# Editing a nanobody against a DUF503 domain-containing protein

The target was a DUF503 domain-containing protein from a Latescibacteria bacterium.

Target sequence: MIVASLRVEILLPGCASLKQKRFVLASLKARLRNRFNVSVCENDFQDKWQRSELAVAAAATDMRGARTVSDQVLEFLEREPRIVLCGHERNFY

Starting nanobody, numbered sequentially along the chain: QVQLQESGGGLVQAGGSLRLSCAASGNILSSYWNGWYRQAPGKEREFVAAIKRSGRTNYADSVKGRFTISRDNAKNTVYLQMNSLKPEDTAVYYCASYYPSYWGQGTQVTVSS

Computed backbone of the complex, before any changes:
Amino acid sequence: MIVASLRVEILLPGCASLKQKRFVLASLKARLRNRFNVSVCENDFQDKWQRSELAVAAAATDMRGARTVSDQVLEFLEREPRIVLCGHERNFY
Amino acid sequence: QVQLQESGGGLVQAGGSLRLSCAASGNILSSYWNGWYRQAPGKEREFVAAIKRSGRTNYADSVKGRFTISRDNAKNTVYLQMNSLKPEDTAVYYCASYYPSYWGQGTQVTVSS
């Protein structure tokens, strides 16, 4: 069993309030959980309107599976029009 | 390994325009996005604009409607057209890419009133 761990830093350039940010993040977290078998939470910058760090975790049977699902999560986030990826850290356990 | 080289910075009067270029030594579509950050003296580096591999763009609110990011895939070059420049746009502008991440050395833009 391998666990893929992603810590992803994002910008939300269109957000003008914490309420708007929470709406975008709630939508994004729900879509991640629906599309991938992952756990996701906001890990940092809860007080910033236009910045967040998301933590994403996925269990896989092997390294190939862990790399595949984490790559798919990154591509999904890259395609999201409301955010800009600005950093990530990937670890496997 | 990709190198990013900025050009087109300089001194311009408020209300003027500049076009920044970022030439890449490799294929710009190998990165998730290419774009620009800027840093004014005494301030943190801030996001300006990005163009994603798909062609979709994002802008900081402070530049939206005034700045336009574009790319020429054949020339491996990303452009930032900056119109209606303000003194608060004065900064070092850095070309950047993400995943893989690379940074240029920066080009100075100075907007005088």

All structures and changes in binding described here were predicted, not measured.

## Round 1

The nanobody received Y32->F, Y59->F and Y98->W. Y32 in CDR1 had rested on target L74, E78 and L85, while Y59 in CDR2 grazed target P13. Y98 in CDR3 had lain along target strand residues L85, C86 and G87 and hydrogen-bonded to H88.

The variant ranked far lower than the starting design. It could not be placed reliably on the target, and no single edit could be blamed.

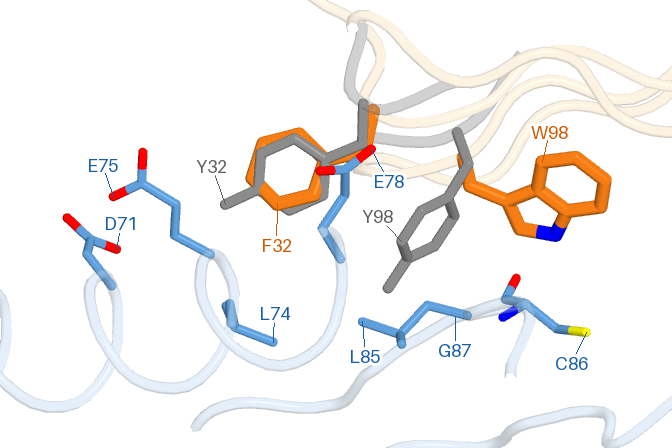
Y98->W and Y32->F near target L74, E78 and L85, with old side chains gray, new ones orange and target residues blue. Here and below, any dashes link polar atoms that lie close in one sampled model; the discussion ignores those that don't recur across predictions.

## Round 2

Y59->F and Y98->W were tried with Y32 intact, again altering a faint contact with target P13 and the packing along target L85 to G87.

The calculation strongly disfavored the pair and gave no dependable pose. Removing the Y32 hydroxyl was therefore not necessary for a large loss. The starting design remained the current lead.

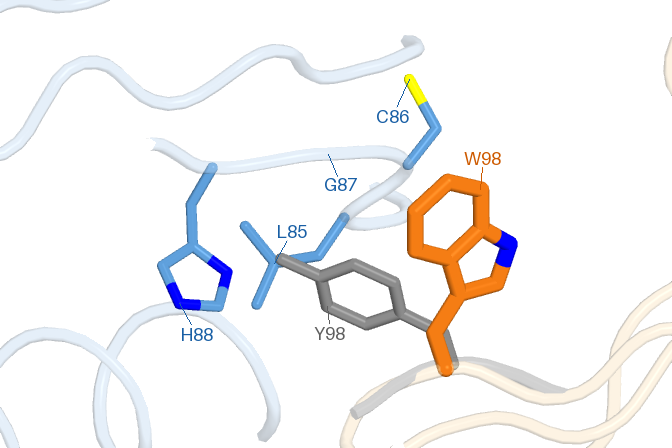
Y98->W laid onto the earlier pose, beside target L85 to H88.

## Round 3

Y98->W, at the residue lining the target strand, was combined with W33->F and S101->N. In CDR1, W33 had touched target V84 and hydrogen-bonded to the L85 backbone. S101 in CDR3 had no consistent partner.

This combination was predicted to improve binding and became the current lead. W98 packed on target L74, E78 and L85, with its backbone hydrogen-bonded to H88. N101 also hydrogen-bonded to target H88, while F33 made no lasting contact. Binder N34 gained packing and a hydrogen bond with target C86, and binder A50 met V84. Binder Y32 lost its contacts with E78 and L85.

The large indole apparently took over the largely nonpolar patch between the target's helix and strand, though credit belonged to the three edits jointly.

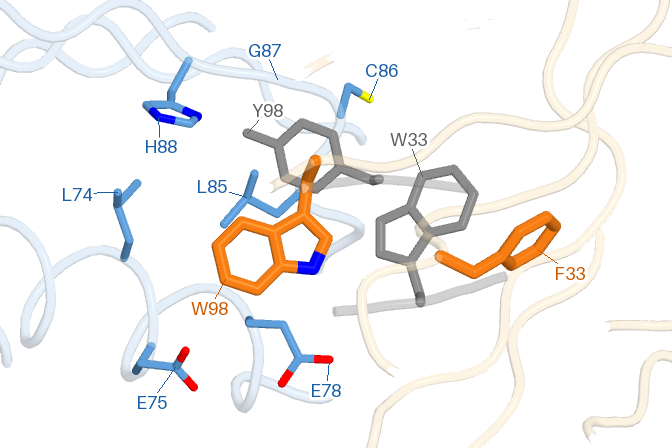
Y98->W and W33->F with target L74, E78 and L85 to H88.

## Round 4

CDR3 received W98->H, Y99->S and N101->D. W98 had covered target L74, E78 and L85. Y99 had hydrogen-bonded to target D71 and touched L74 and H88, and N101 had hydrogen-bonded to H88.

A large predicted loss followed, with no trustworthy placement. Shrinking two aromatic residues and adding a charge may have disturbed too much of the loop's grip.

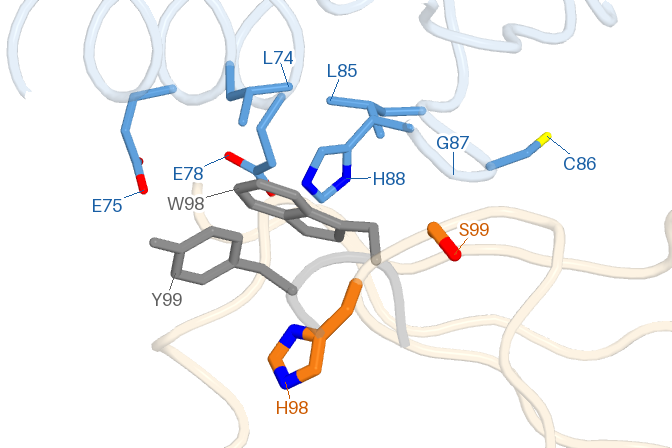
W98->H and Y99->S laid onto the earlier pose, near target L74, E78, L85 and H88.

## Round 5

Y32->L changed a residue that now only brushed target E75, and N101->Y replaced the amide bonded to target H88.

By the model, this variant was much less likely to bind, and its pose was uncertain. A bulky ring might not reproduce the short amide's hydrogen bonds, but the leucine could also have contributed.

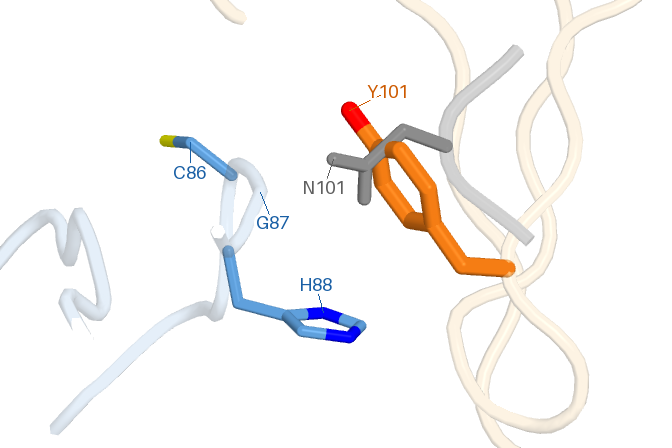
N101->Y beside target C86, G87 and H88.

## Round 6

N58->I altered a CDR2 residue lying against target P13 and V84. It came with Y99->N, at the tyrosine contacting target D71, L74 and H88.

The pair ranked far below the current lead and yielded no credible complex. Isoleucine might have been too branched for that site, although the two edits were not separated.

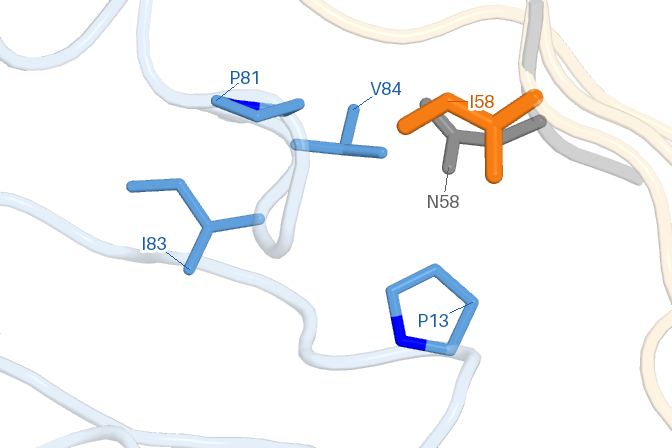
N58->I near target P13, P81, I83 and V84.

## Round 7

The edits were N34->D, A50->K and N58->S. N34 in CDR1 had hydrogen-bonded to the target backbone at L85 and C86. A50 in CDR2 had touched target V84, and N58 both V84 and P13.

Binding was predicted to be greatly impaired, and no pose was well supported. Aspartate lacks asparagine's side-chain hydrogen-bond donor, and a long, charged lysine would plausibly fit poorly against valine.

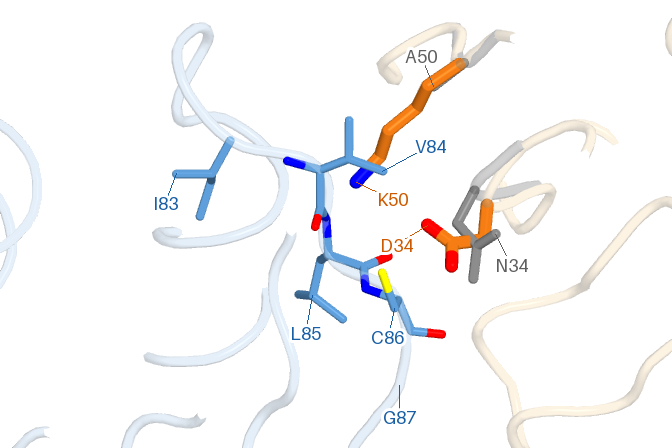
N34->D and A50->K laid onto the earlier pose, along target I83 to G87.

## Round 8

K52->R, W98->Y and N101->L were made together. K52 in CDR2 had hydrogen-bonded to the backbone of target E78, E80 and I83, where the helix gives way to a loop. W98 had packed on target L74, E78 and L85, and N101 had bonded to H88.

The calculation heavily disfavored this set and left its position unresolved. Lysine's compact ammonium group may suit the cluster of backbone oxygens better than arginine's broad, flat tip. Leucine's side chain also could not hydrogen-bond to H88.

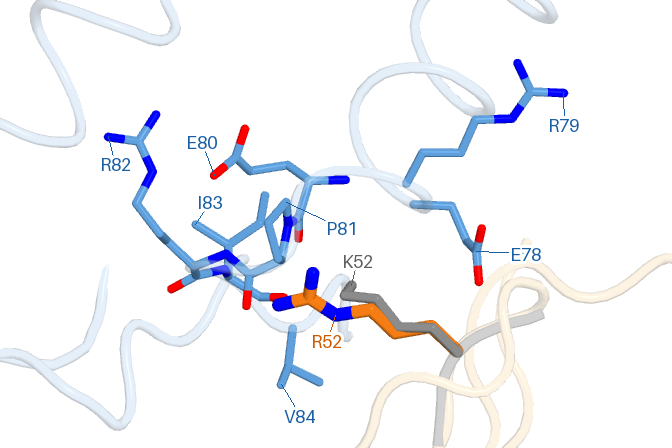
K52->R laid onto the earlier pose, beside target E78 to V84.

## Round 9

Y32->D and A50->V accompanied K52->R. Y32 had skimmed target E75, A50 had sat against V84, and K52 had engaged the backbone after the helix.

The result was a steep predicted loss without a reliable pose. Possible causes included an acid near the target's glutamates, crowding at V84 and a mismatched arginine.

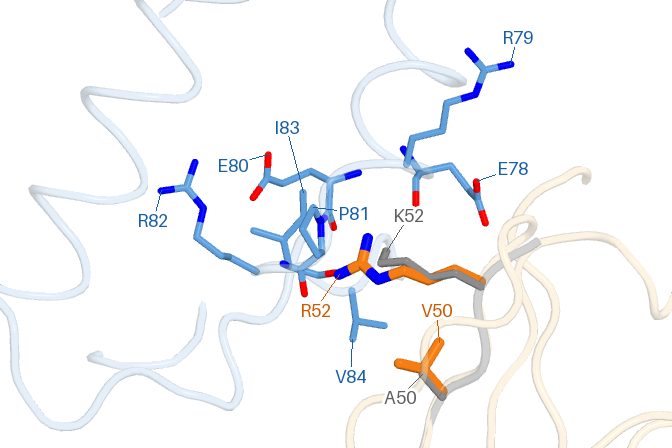
K52->R and A50->V laid onto the earlier pose, near target E78, E80, I83 and V84.

## Round 10

Y32->F was tested alone, removing the hydroxyl from a ring with only marginal contact to target E75.

Even so, the variant ranked far lower and could not be positioned with confidence. So slight a contact did not explain the size of the drop. The edits at this position in rounds 5 and 9 might likewise have mattered.

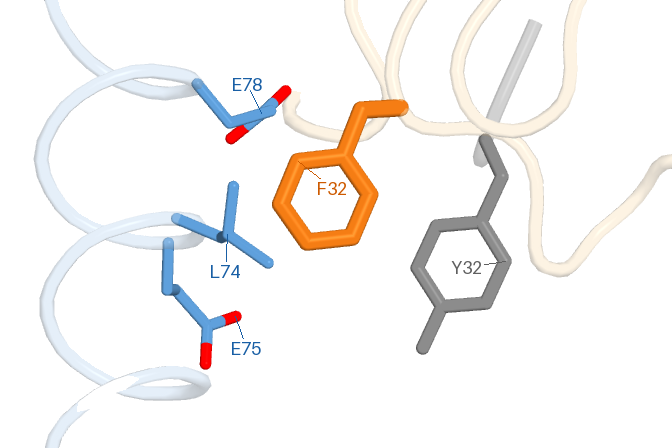
Y32->F near target L74, E75 and E78.

## Round 11

The next variant carried N34->V, Y59->V and N101->Q. N34 had bonded to the backbone of target L85 and C86, Y59 had grazed P13, and N101 had bonded to H88.

The model judged it far less likely to bind and found no settled pose. Valine cannot supply side-chain hydrogen bonds to the strand, and glutamine may have overreached H88.

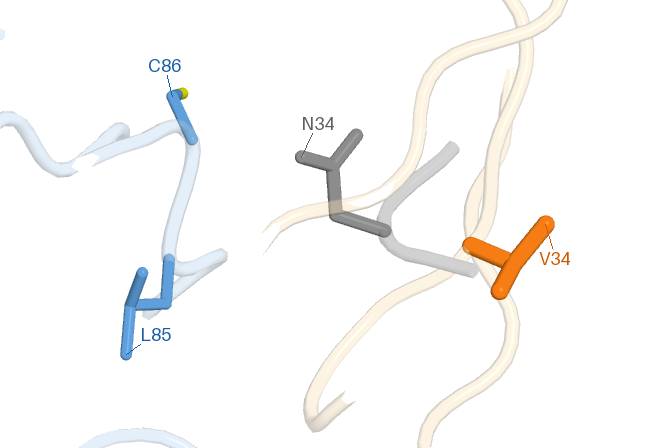
N34->V laid onto the earlier pose, beside target L85 and C86.

## Round 12

N34->L, K52->R and W98->V changed the residues engaging, respectively, the target's strand backbone, its helix end and the patch around L74 and L85.

These edits were predicted to impair binding severely, with no convincing placement. Every variant altering N34 or K52 had lost heavily, suggesting that both mattered, though neither was edited alone.

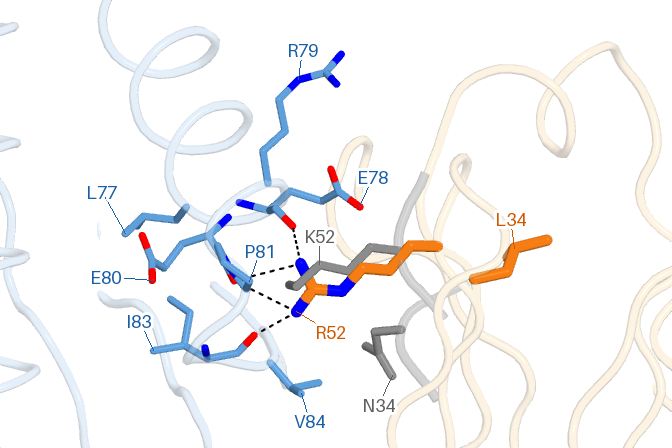
K52->R and N34->L with target E78, E80, I83 and V84.

## Round 13

W98->M alone exchanged the indole on target L74, E78 and L85 for a flexible nonpolar chain.

The variant ranked lower than the current lead. M98 merely brushed target H88, and binder N34 lost its packing and hydrogen bond with target C86. Nonpolar character alone seemed insufficient: the broad ring probably both covered the patch and steadied neighboring contacts.

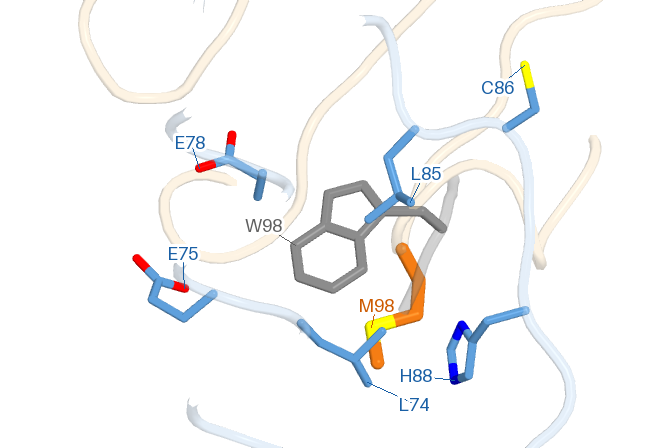
W98->M with target L74, E78, L85, C86 and H88.

## Round 14

N101->D alone turned the amide bonded to target H88 and its backbone into a carboxylate of similar size.

This brought a large predicted loss and no dependable pose. Aspartate may have failed by losing the donor group or adding charge. Together with the variants carrying tyrosine, leucine or glutamine here, this suggested a preference for a short, neutral amide.

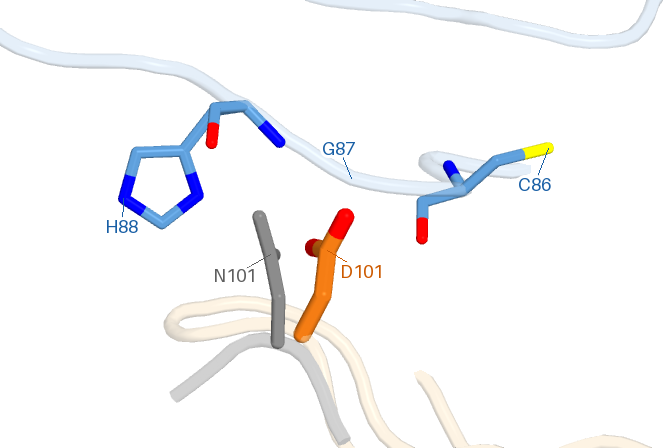
N101->D laid onto the earlier pose, beside target C86, G87 and H88.

## Round 15

R56->I, at a CDR2 residue resting on target P81, was paired with Y99->N. Y99 had hydrogen-bonded to target D71 and packed on L74 and H88.

The calculation favored this pair, which became the current lead. I56 still packed on target P81, N99 retained only the H88 contact, and binder K52 gained packing with target R79. A nonpolar side chain plausibly suited the proline ring, but neither edit was isolated. Because Y99->N was tolerated here, N58->I became the likelier cause of the loss in round 6.

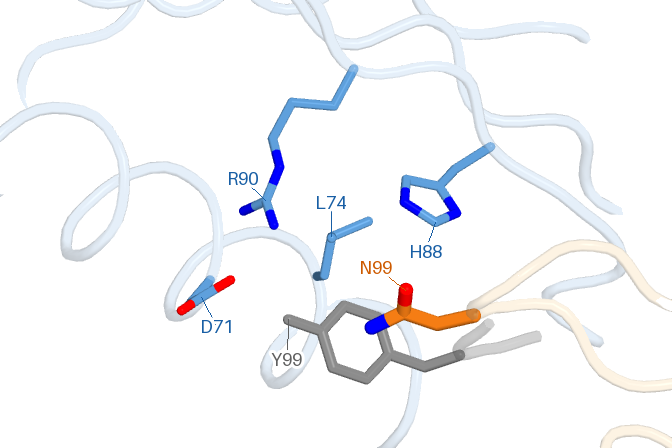
Y99->N near target D71, L74, H88 and R90.

## Round 16

Y59->F alone removed the hydroxyl from a residue at the fringe of target P13.

By the model, this variant was more likely to bind, and it was carried forward. F59 still only grazed P13, so the contacts did not explain the gain. The same edit had accompanied Y98->W in the large losses of rounds 1 and 2, suggesting that their effects depended on the surrounding sequence.

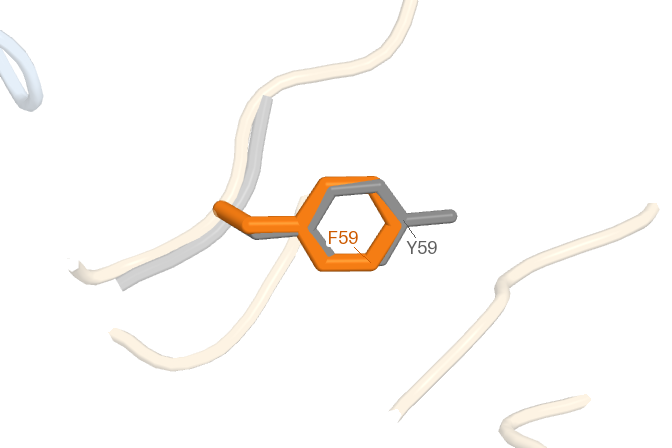
Y59->F, with no target residue close enough to be drawn.

## The best design and what the target wants

The round 16 design was the best overall, carrying W33->F, R56->I, Y59->F, Y98->W, Y99->N and S101->N. It ranked far higher than the start, with a moderately confident predicted interface.

Final sequence: QVQLQESGGGLVQAGGSLRLSCAASGNILSSYFNGWYRQAPGKEREFVAAIKRSGITNFADSVKGRFTISRDNAKNTVYLQMNSLKPEDTAVYYCASWNPNYWGQGTQVTVSS

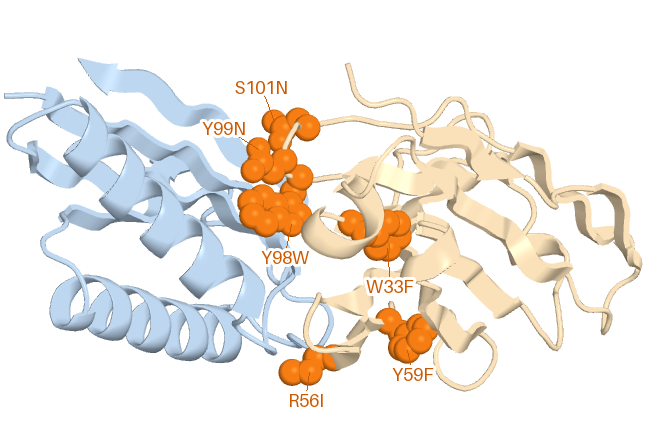
The final complex, with the target pale blue, the binder pale orange and side chains differing from the start as orange spheres.

The predictions favored a binder that combined nonpolar packing with hydrogen bonds to the target's backbone. They favored tryptophan at binder position 98 over target L74, E78 and L85, and asparagine at 101 beside H88. With less direct evidence, they supported N34 against target C86, K52 at the helix end, N58 at the P81 backbone and a small residue at 50 against V84.

Binder I56 packed on target P81, and framework residues Y37 and F47 covered L11, with F47 also reaching P13 and V84. Binder R53 formed a salt bridge with target E75. Positions 37, 47 and 53 were never varied.

The clearest edits to avoid were W98->M, N101->D and Y32->F, each disfavored on its own. Arginine at 52 and replacements at 34, 50 or 58 were disfavored only in combinations. Overall, the predictions favored keeping the broad indole and preserving the precise polar groups that met the target's backbone.